The target was shikimate kinase from Trichococcus.

Target sequence: MGKNIILIGLPGAGKTTLGKLLSNITGFRFIDSDAFIEEKTGKSITDLFQIGEDYFRSIESDAYKEIADFEDTIVSTGGGVVKRSENIVVLKKSGIVYYIDRAVEDITHDIEVSHRPLLKDGLERIYALKAERESLYQEAADFVVKNDKPLEELAAEIIARHYGAGKEGPAHDNPQ

Starting nanobody, numbered sequentially along the chain: EVQLVESGGGLVQAGGSLRLSCVASGITLGNFLNAWYRQPPGNERDWVATIWNDIIVSADSVKGRFTVSRDNAKNTLYLQMNSLEPEDTATYYCWDYRRNIWGQGTLVTVSS

In silico complex, binder last:
Amino acid sequence: MGKNIILIGLPGAGKTTLGKLLSNITGFRFIDSDAFIEEKTGKSITDLFQIGEDYFRSIESDAYKEIADFEDTIVSTGGGVVKRSENIVVLKKSGIVYYIDRAVEDITHDIEVSHRPLLKDGLERIYALKAERESLYQEAADFVVKNDKPLEELAAEIIARHYGAGKEGPAHDNPQ
Amino acid sequence: EVQLVESGGGLVQAGGSLRLSCVASGITLGNFLNAWYRQPPGNERDWVATIWNDIIVSADSVKGRFTVSRDNAKNTLYLQMNSLEPEDTATYYCWDYRRNIWGQGTLVTVSS
């Protein structure tokens, strides 16, 4: 079973864009977990949340169980993947977890520039998510990757860590 | 046959410098993704630095002290290590992404 690349982090951390670049470089399949859920259920994430957050989180957890059975896959997870520890346990069975740590200031700046921000609420919401989830992201991650550099540098770092992680290869540790 | 062969390791005092070489044969390094790793005694292998096209990225622990480079005319990957510290003591390996092959390693020992 090939190790999956699992990207976690705040909304706007760059997980999907980075995941697509990684897919092009590695040849791994790319899955956006929200898109996977929408295809599976036939409902939008918004519709599922309106039924209830716990309902959505249960569907999300079931999706991660399915995704964890894939091989050679890059997964851009939803920002709330860490809200249920079972998601991380399941994903780690077949993957390595990378926390894409982007400064909240950079995320909010992109929102302001791209969406004509009317709202300090957008800024406050992202800071609140960071405060709520930072320790969960740190605890879940096998590696923390700072998104403070060009996308290609992030991808190169992840590839290097992904293929260098582990004790495989007697050529690396055993006499030959 | 494709091979990567590291050289340039040795004993150096803290604060010193070394330049490691990794000569490739049977494959052209070109602008493809290559990296250096290190394995401290009794520990897991750690990523050090990567070069891909004109992109260079390094682990935080060596940033500003170690520099990876490549000379395509000599088909050789280099690691310039400056301001060496005892915790830099390790066997250093070069790696080629396309073939997923490793060199045999070269030992660097940094004495306090």
């Amino acid at each position: 079973m090939g190790k999956n690349i699992i990207l976690i982090g705040l909304p706007g951390a760059g997980k999907t864009t980075l995941g697509k670049l990684l897919s092009n470089i590695t040849g791994f399949r790319f899955i956006d977990s929200d898109a996977f859920i929408e295809e599976k259920t036939g409902k939008s994430i918004t519709d599922l949340f309106q039924i209830g957050e716990d309902y959505f989180r249960s569907i999300e957890s079931d999706a991660y169980k399915e995704i964890a059975d894939f091989e050679d896959t890059i997964v851009s997870t939803g920002g709330g993947v860490v809200k249920r520890s079972e998601n991380i346990v399941v994903l780690k069975k077949s993957g390595i977890v990378y926390y894409i740590d982007r400064a909240v200031e950079d995320i909010t700046h992109d929102i302001e520039v791209s969406h004509r921000p009317l709202l300090k609420d957008g800024l406050e919401r992202i800071y609140a998510l960071k405060a709520e989830r930072e320790s969960l992201y740190q605890e879940a991650a096998d590696f923390v990757v700072k998104n403070d550099k060009p996308l290609e540098e992030l991808a190169a770092e992840i590839i290097a860590r992904h293929y260098g992680a582990g004790k495989e290869g007697p050529a690396h540790d055993n006499p030959q | 046959e494709v091979q990567l062969v590291e050289s340039g390791g040795g004993l150096v005092q803290a604060g010193g410098s070394l330049r490691l070489s990794c000569v490739a044969s049977g494959i052209t390094l070109g602008n493809f993704l290559n990296a250096w790793y290190r394995q401290p005694p009794g520990n897991e292998r750690d990523w050090v630095a990567t070069i891909w096209n004109d992109i260079i990225v390094s682990a935080d622990s060596v940033k500003g002290r170690f520099t990876v480079s490549r000379d395509n005319a000599k088909n050789t990957l280099y690691l310039q290590m400056n301001s060496l510290e005892p915790e830099d003591t390790a066997t250093y390996y070069c790696w080629d992404y396309r073939r997923n092959i490793w060199g045999q390693g070269t030992l660097v020992t940094v004495s306090s």

All structures and effects described here were computed, and none was confirmed by experiment.

## Step 1: position 50

The modeled complex suggested that changing threonine 50 to glycine greatly loosened binding relative to the starting design, which remained the reference. Thr50, in CDR2, had grazed the target's helical residues Ala156 and Ala160, whereas the variant could not be placed reliably. Removing the side chain may have left a gap or made the backbone too flexible.

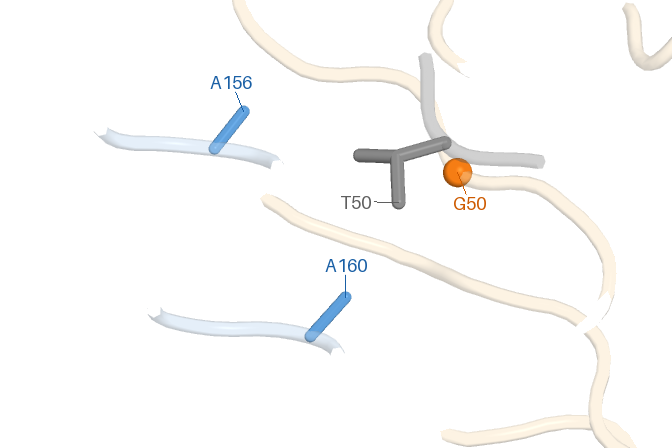
Threonine 50 to glycine near target Ala156 and Ala160, with the old side chain gray, the new residue orange and the target blue. Each close-up shows one of several predicted models, with close polar atoms joined by dashes; the discussion ignores those that don't recur across predictions.

## Step 2: position 97

Modeling suggested that, upon substitution of tyrosine 97 to aspartate, the binder lost much of its affinity. The CDR3 tyrosine had rested against target Ile159 and Tyr163, and no dependable complex emerged without it. A short, charged side chain probably suited this hydrophobic patch poorly.

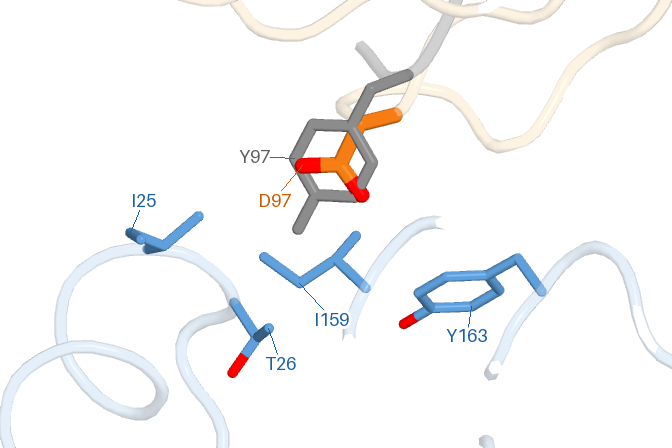
Tyrosine 97 to aspartate near target Ile25, Ile159 and Tyr163.

## Step 3: position 97

Changing tyrosine 97 to glutamate was predicted to make the nanobody bind far worse. Its placement was again uncertain. Glutamate reaches further than aspartate, but evidently could not replace the ring against target Ile159 and Tyr163.

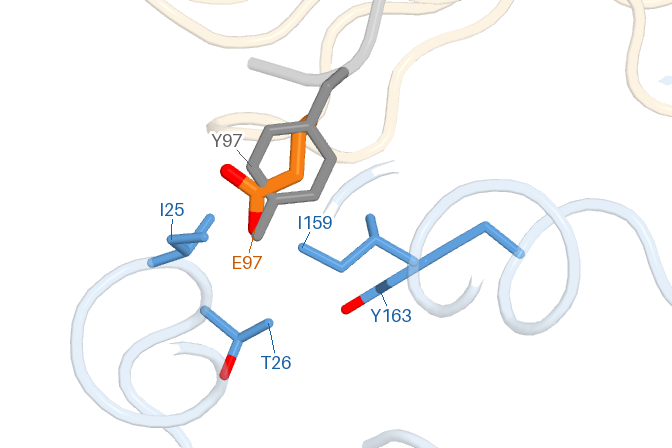
Tyrosine 97 to glutamate near target Ile25, Ile159 and Tyr163.

## Step 4: position 95

After substitution of tryptophan 95 to tyrosine, the predicted affinity was much lower. Trp95, in CDR3, had contacted target Tyr163, and the variant had no well-defined binding mode. Aromatic character alone seemed insufficient, perhaps because the larger indole was needed to fill the space.

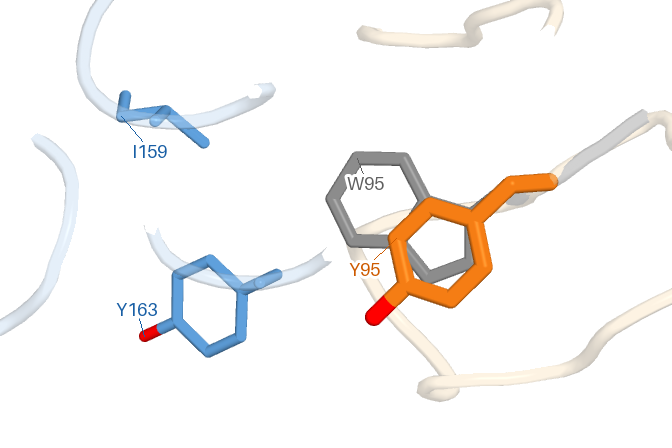
Tryptophan 95 to tyrosine, overlaid on the earlier pose, near target Ile159 and Tyr163.

## Step 5: position 33

The modeled complex suggested that changing leucine 33 to lysine sharply weakened binding. Leu33, in CDR1, had lain against target Ile159. The variant could not be positioned with confidence, plausibly because burying a charge beside that hydrophobic residue is costly.

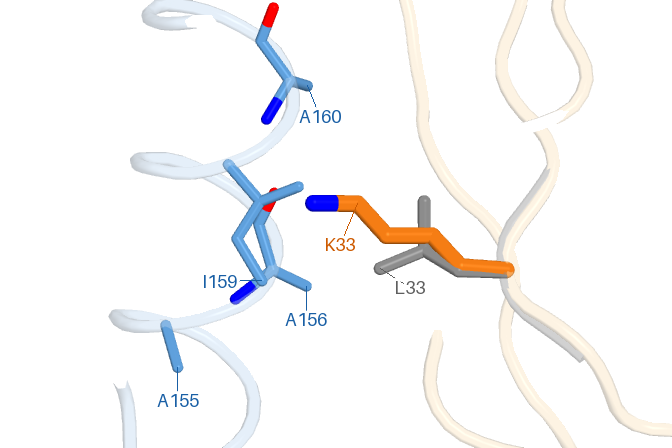
Leucine 33 to lysine, overlaid on the earlier pose, near target Ala156, Ile159 and Ala160.

## Step 6: position 99

Modeling suggested that, upon substitution of arginine 99 to asparagine, the binder gained affinity, and this variant became the reference. Arg99, in CDR3, had made no stable target contact, and Asn99 only brushed Pro175.

Other contacts formed with the target's C-terminal tail: binder Tyr93 met Pro170, binder Ile101 met Pro175, and binder Trp102 made a backbone hydrogen bond to Asn174. The benefit was therefore probably indirect, with the smaller, neutral residue perhaps letting the tail settle against the nanobody.

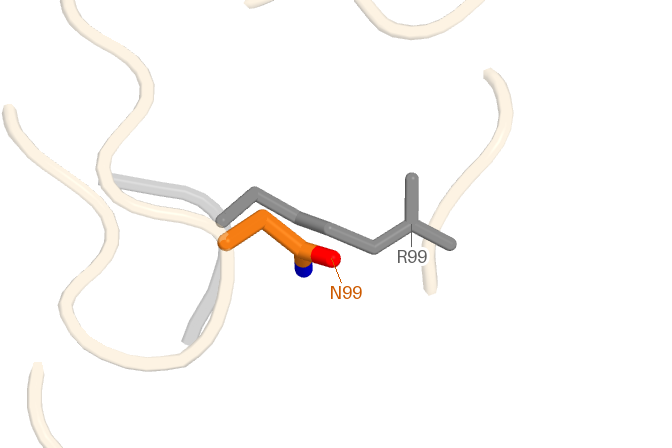
Arginine 99 to asparagine, with no target residue near enough to be drawn.

## Step 7: position 50

Changing threonine 50 to isoleucine was predicted to make the nanobody bind worse than the reference, and the substitution was not kept. Ile50 made fuller contact with target Ala156 and Ala160 than threonine had. Since glycine had also fared poorly, the site may have required a close size match, or threonine's hydroxyl may have mattered.

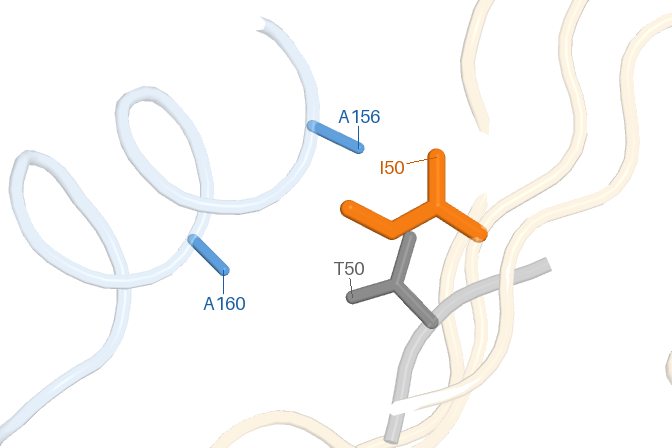
Threonine 50 to isoleucine near target Ala156 and Ala160.

## Step 8: position 101

After substitution of isoleucine 101 to methionine, the predicted affinity was about the same, so the reference stood. Ile101, in CDR3, had touched target Pro175, and methionine reached Asn174 as well. This part of the tail appeared to accept either hydrophobic side chain.

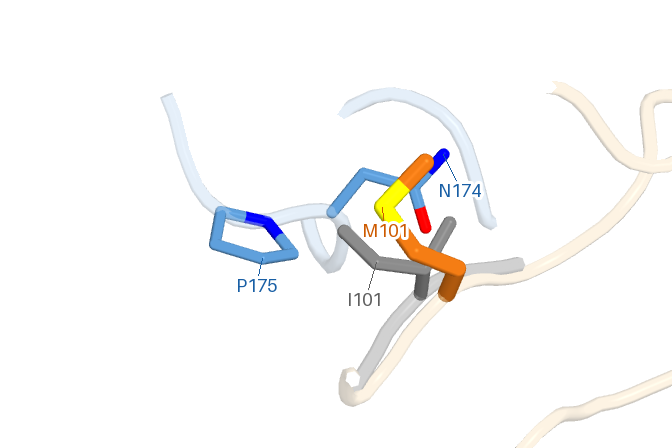
Isoleucine 101 to methionine near target Asn174 and Pro175.

## Step 9: position 95

The modeled complex suggested that changing tryptophan 95 to valine greatly loosened binding. In the reference, the indole lay against both Ile159 and Tyr163 of the target, while the variant yielded no credible arrangement. Together with the tyrosine result, this implied a need for tryptophan's size and shape.

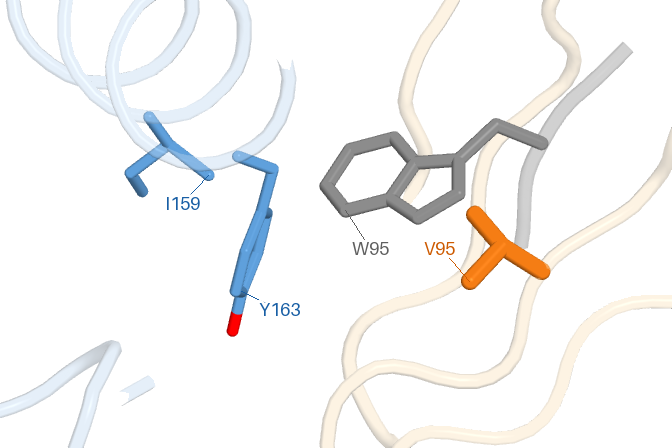
Tryptophan 95 to valine near target Ile159 and Tyr163.

## Step 10: position 50

Modeling suggested that, upon substitution of threonine 50 to serine, the binder lost substantial affinity. Serine retains the hydroxyl but lacks the methyl group, and the variant was not reliably placed. Across the three replacements, branching seemed important opposite target Ala156 and Ala160: unbranched glycine and serine fared worst, while branched but bulkier isoleucine cost less.

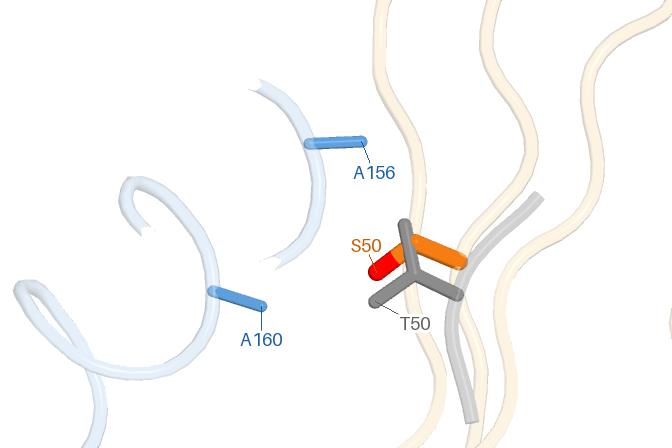
Threonine 50 to serine near target Ala156 and Ala160.

## Step 11: position 33

Changing leucine 33 to valine was predicted to make the nanobody bind much worse. Leucine had contacted target Ala156 and Ile159 in the reference, but the variant's orientation was unresolved. Valine is hydrophobic but probably too short, whereas lysine had offered length with an unsuitable charge.

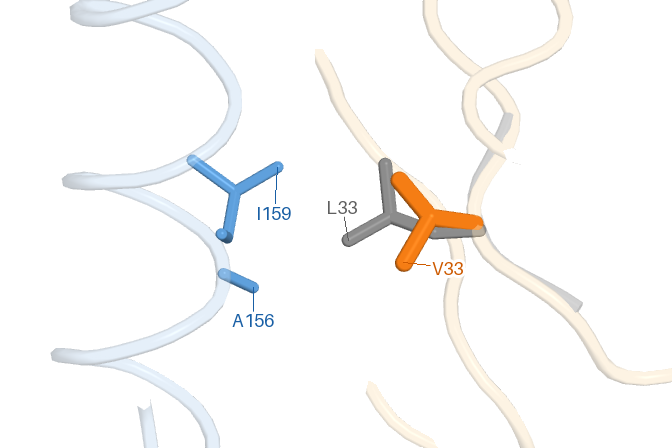
Leucine 33 to valine, overlaid on the earlier pose, near target Ala156 and Ile159.

## Step 12: position 97

After substitution of tyrosine 97 to threonine, the predicted affinity was far lower, and no trustworthy complex was obtained. In the reference, the ring spanned target Ile25, Ile159 and Tyr163. Threonine is neutral, so negative charge alone was unlikely to explain the losses at this position.

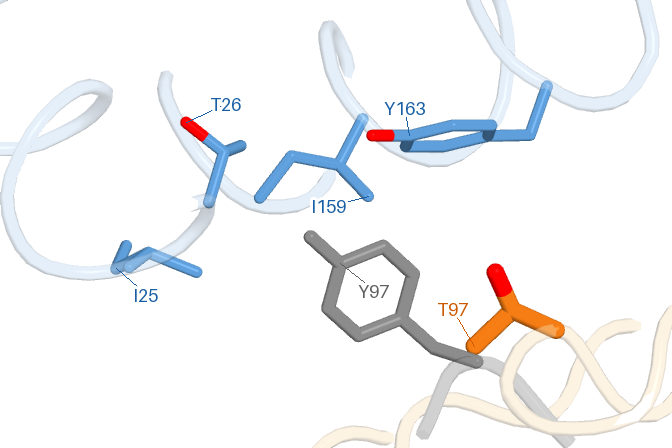
Tyrosine 97 to threonine near target Ile25, Ile159 and Tyr163.

## Step 13: position 97

The modeled complex suggested that changing tyrosine 97 to arginine severely weakened binding, again leaving the placement uncertain. Arginine is large but charged and flexible. All four replacements lacked an aromatic ring, whose broad face probably suited target Ile25, Ile159 and Tyr163.

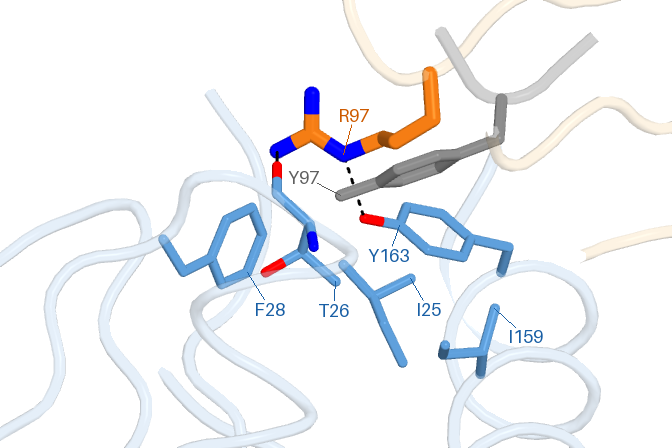
Tyrosine 97 to arginine near target Ile25, Phe28, Ile159 and Tyr163.

## Step 14: position 33

Modeling suggested that, upon substitution of leucine 33 to methionine, the binder gained affinity, and the variant became the reference. Met33 kept the contacts with target Ala156 and Ile159, while binder Glu44 lost a salt bridge to target Lys167. The contacts alone did not explain the gain. Longer than valine, uncharged unlike lysine and more flexible than leucine, methionine may have fitted the surface more closely.

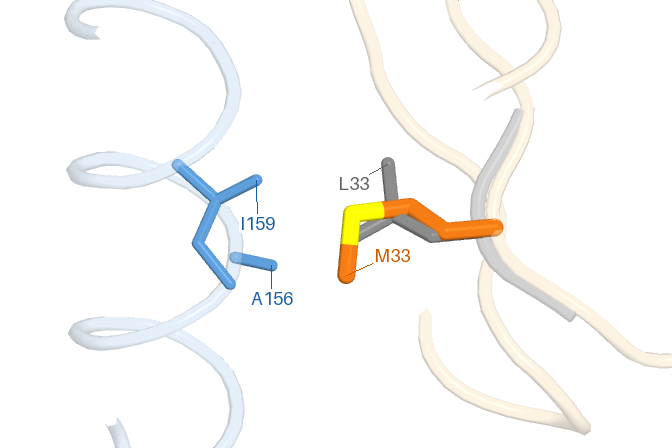
Leucine 33 to methionine near target Ala156 and Ile159.

## Step 15: position 32

Changing phenylalanine 32 to glycine was predicted to make the nanobody bind better, and the substitution was carried into the reference. Neither residue made a persistent target contact, so the cause was unclear. Glycine may have allowed CDR1 to position the neighboring Met33 more favorably.

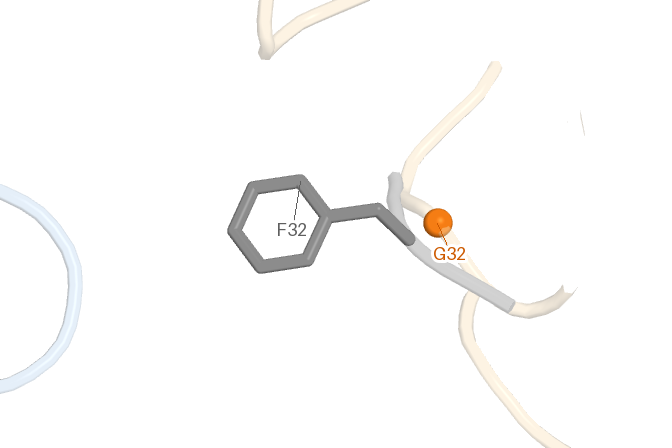
Phenylalanine 32 to glycine, with no target residue near enough to be drawn.

## Step 16: position 57

After substitution of valine 57 to methionine, the predicted affinity was much lower, and the reference was retained. Val57, in CDR2, had contacted target Lys149 and Glu153, whereas methionine contacted Glu153 and Glu157. Binder Trp47 lost its contacts with target Glu157 and Arg161, although binder Trp95 gained one with Ile159. The longer side chain may have crowded Trp47 away from the helix.

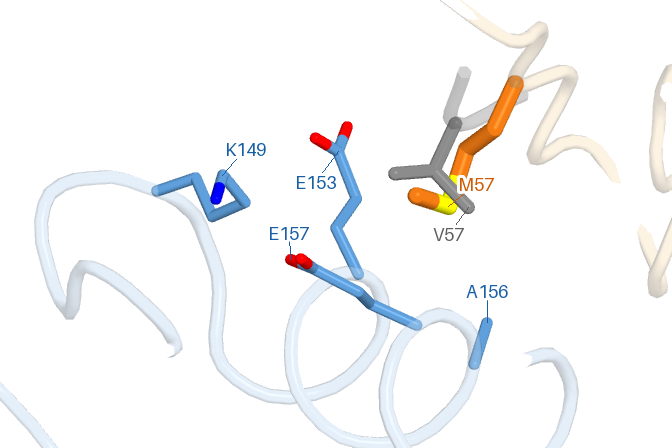
Valine 57 to methionine near target Lys149, Glu153 and Glu157.

## Final design and target preferences

The best design combined arginine 99 to asparagine, leucine 33 to methionine and phenylalanine 32 to glycine. It had a confidently modeled interface and was predicted to bind far better than the starting nanobody.

Final sequence: EVQLVESGGGLVQAGGSLRLSCVASGITLGNGMNAWYRQPPGNERDWVATIWNDIIVSADSVKGRFTVSRDNAKNTLYLQMNSLEPEDTATYYCWDYRNNIWGQGTLVTVSS

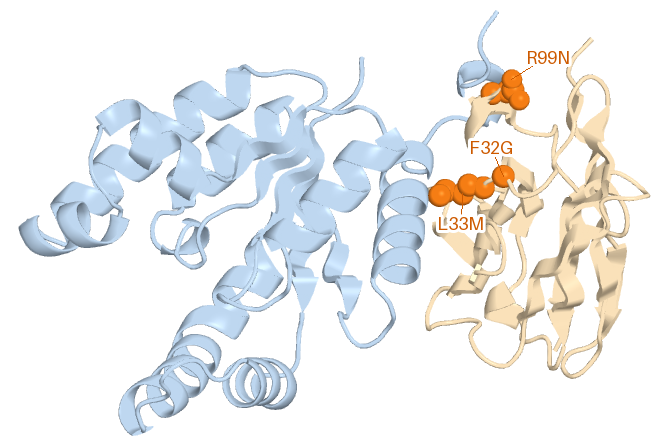
The final complex, with the target pale blue, the binder pale orange and the substituted side chains as orange spheres.

The predictions favored a close, largely hydrophobic fit along the target helix bearing Ala156, Ile159, Ala160 and Tyr163. On the binder, this meant tyrosine at 97, tryptophan at 95, a long, uncharged side chain at 33 (methionine over leucine), and compact, branched residues at 50 (threonine) and 57 (valine). Binder Tyr37, Trp47, Trp52 and Ile55 also lined this helix, but were not varied.

Binder Gln39, Arg45, Tyr93 and Trp102 engaged the target's tail, including a salt bridge from Arg45 to Asp173. Position 101 tolerated isoleucine or methionine. Outside the main contacts, asparagine was preferred to arginine at 99, and glycine to phenylalanine at 32.

The predictions argued against charge at 33 or 97, smaller side chains at 33, 50, 95 or 97, and added bulk at 50 or 57, even where it increased local contact.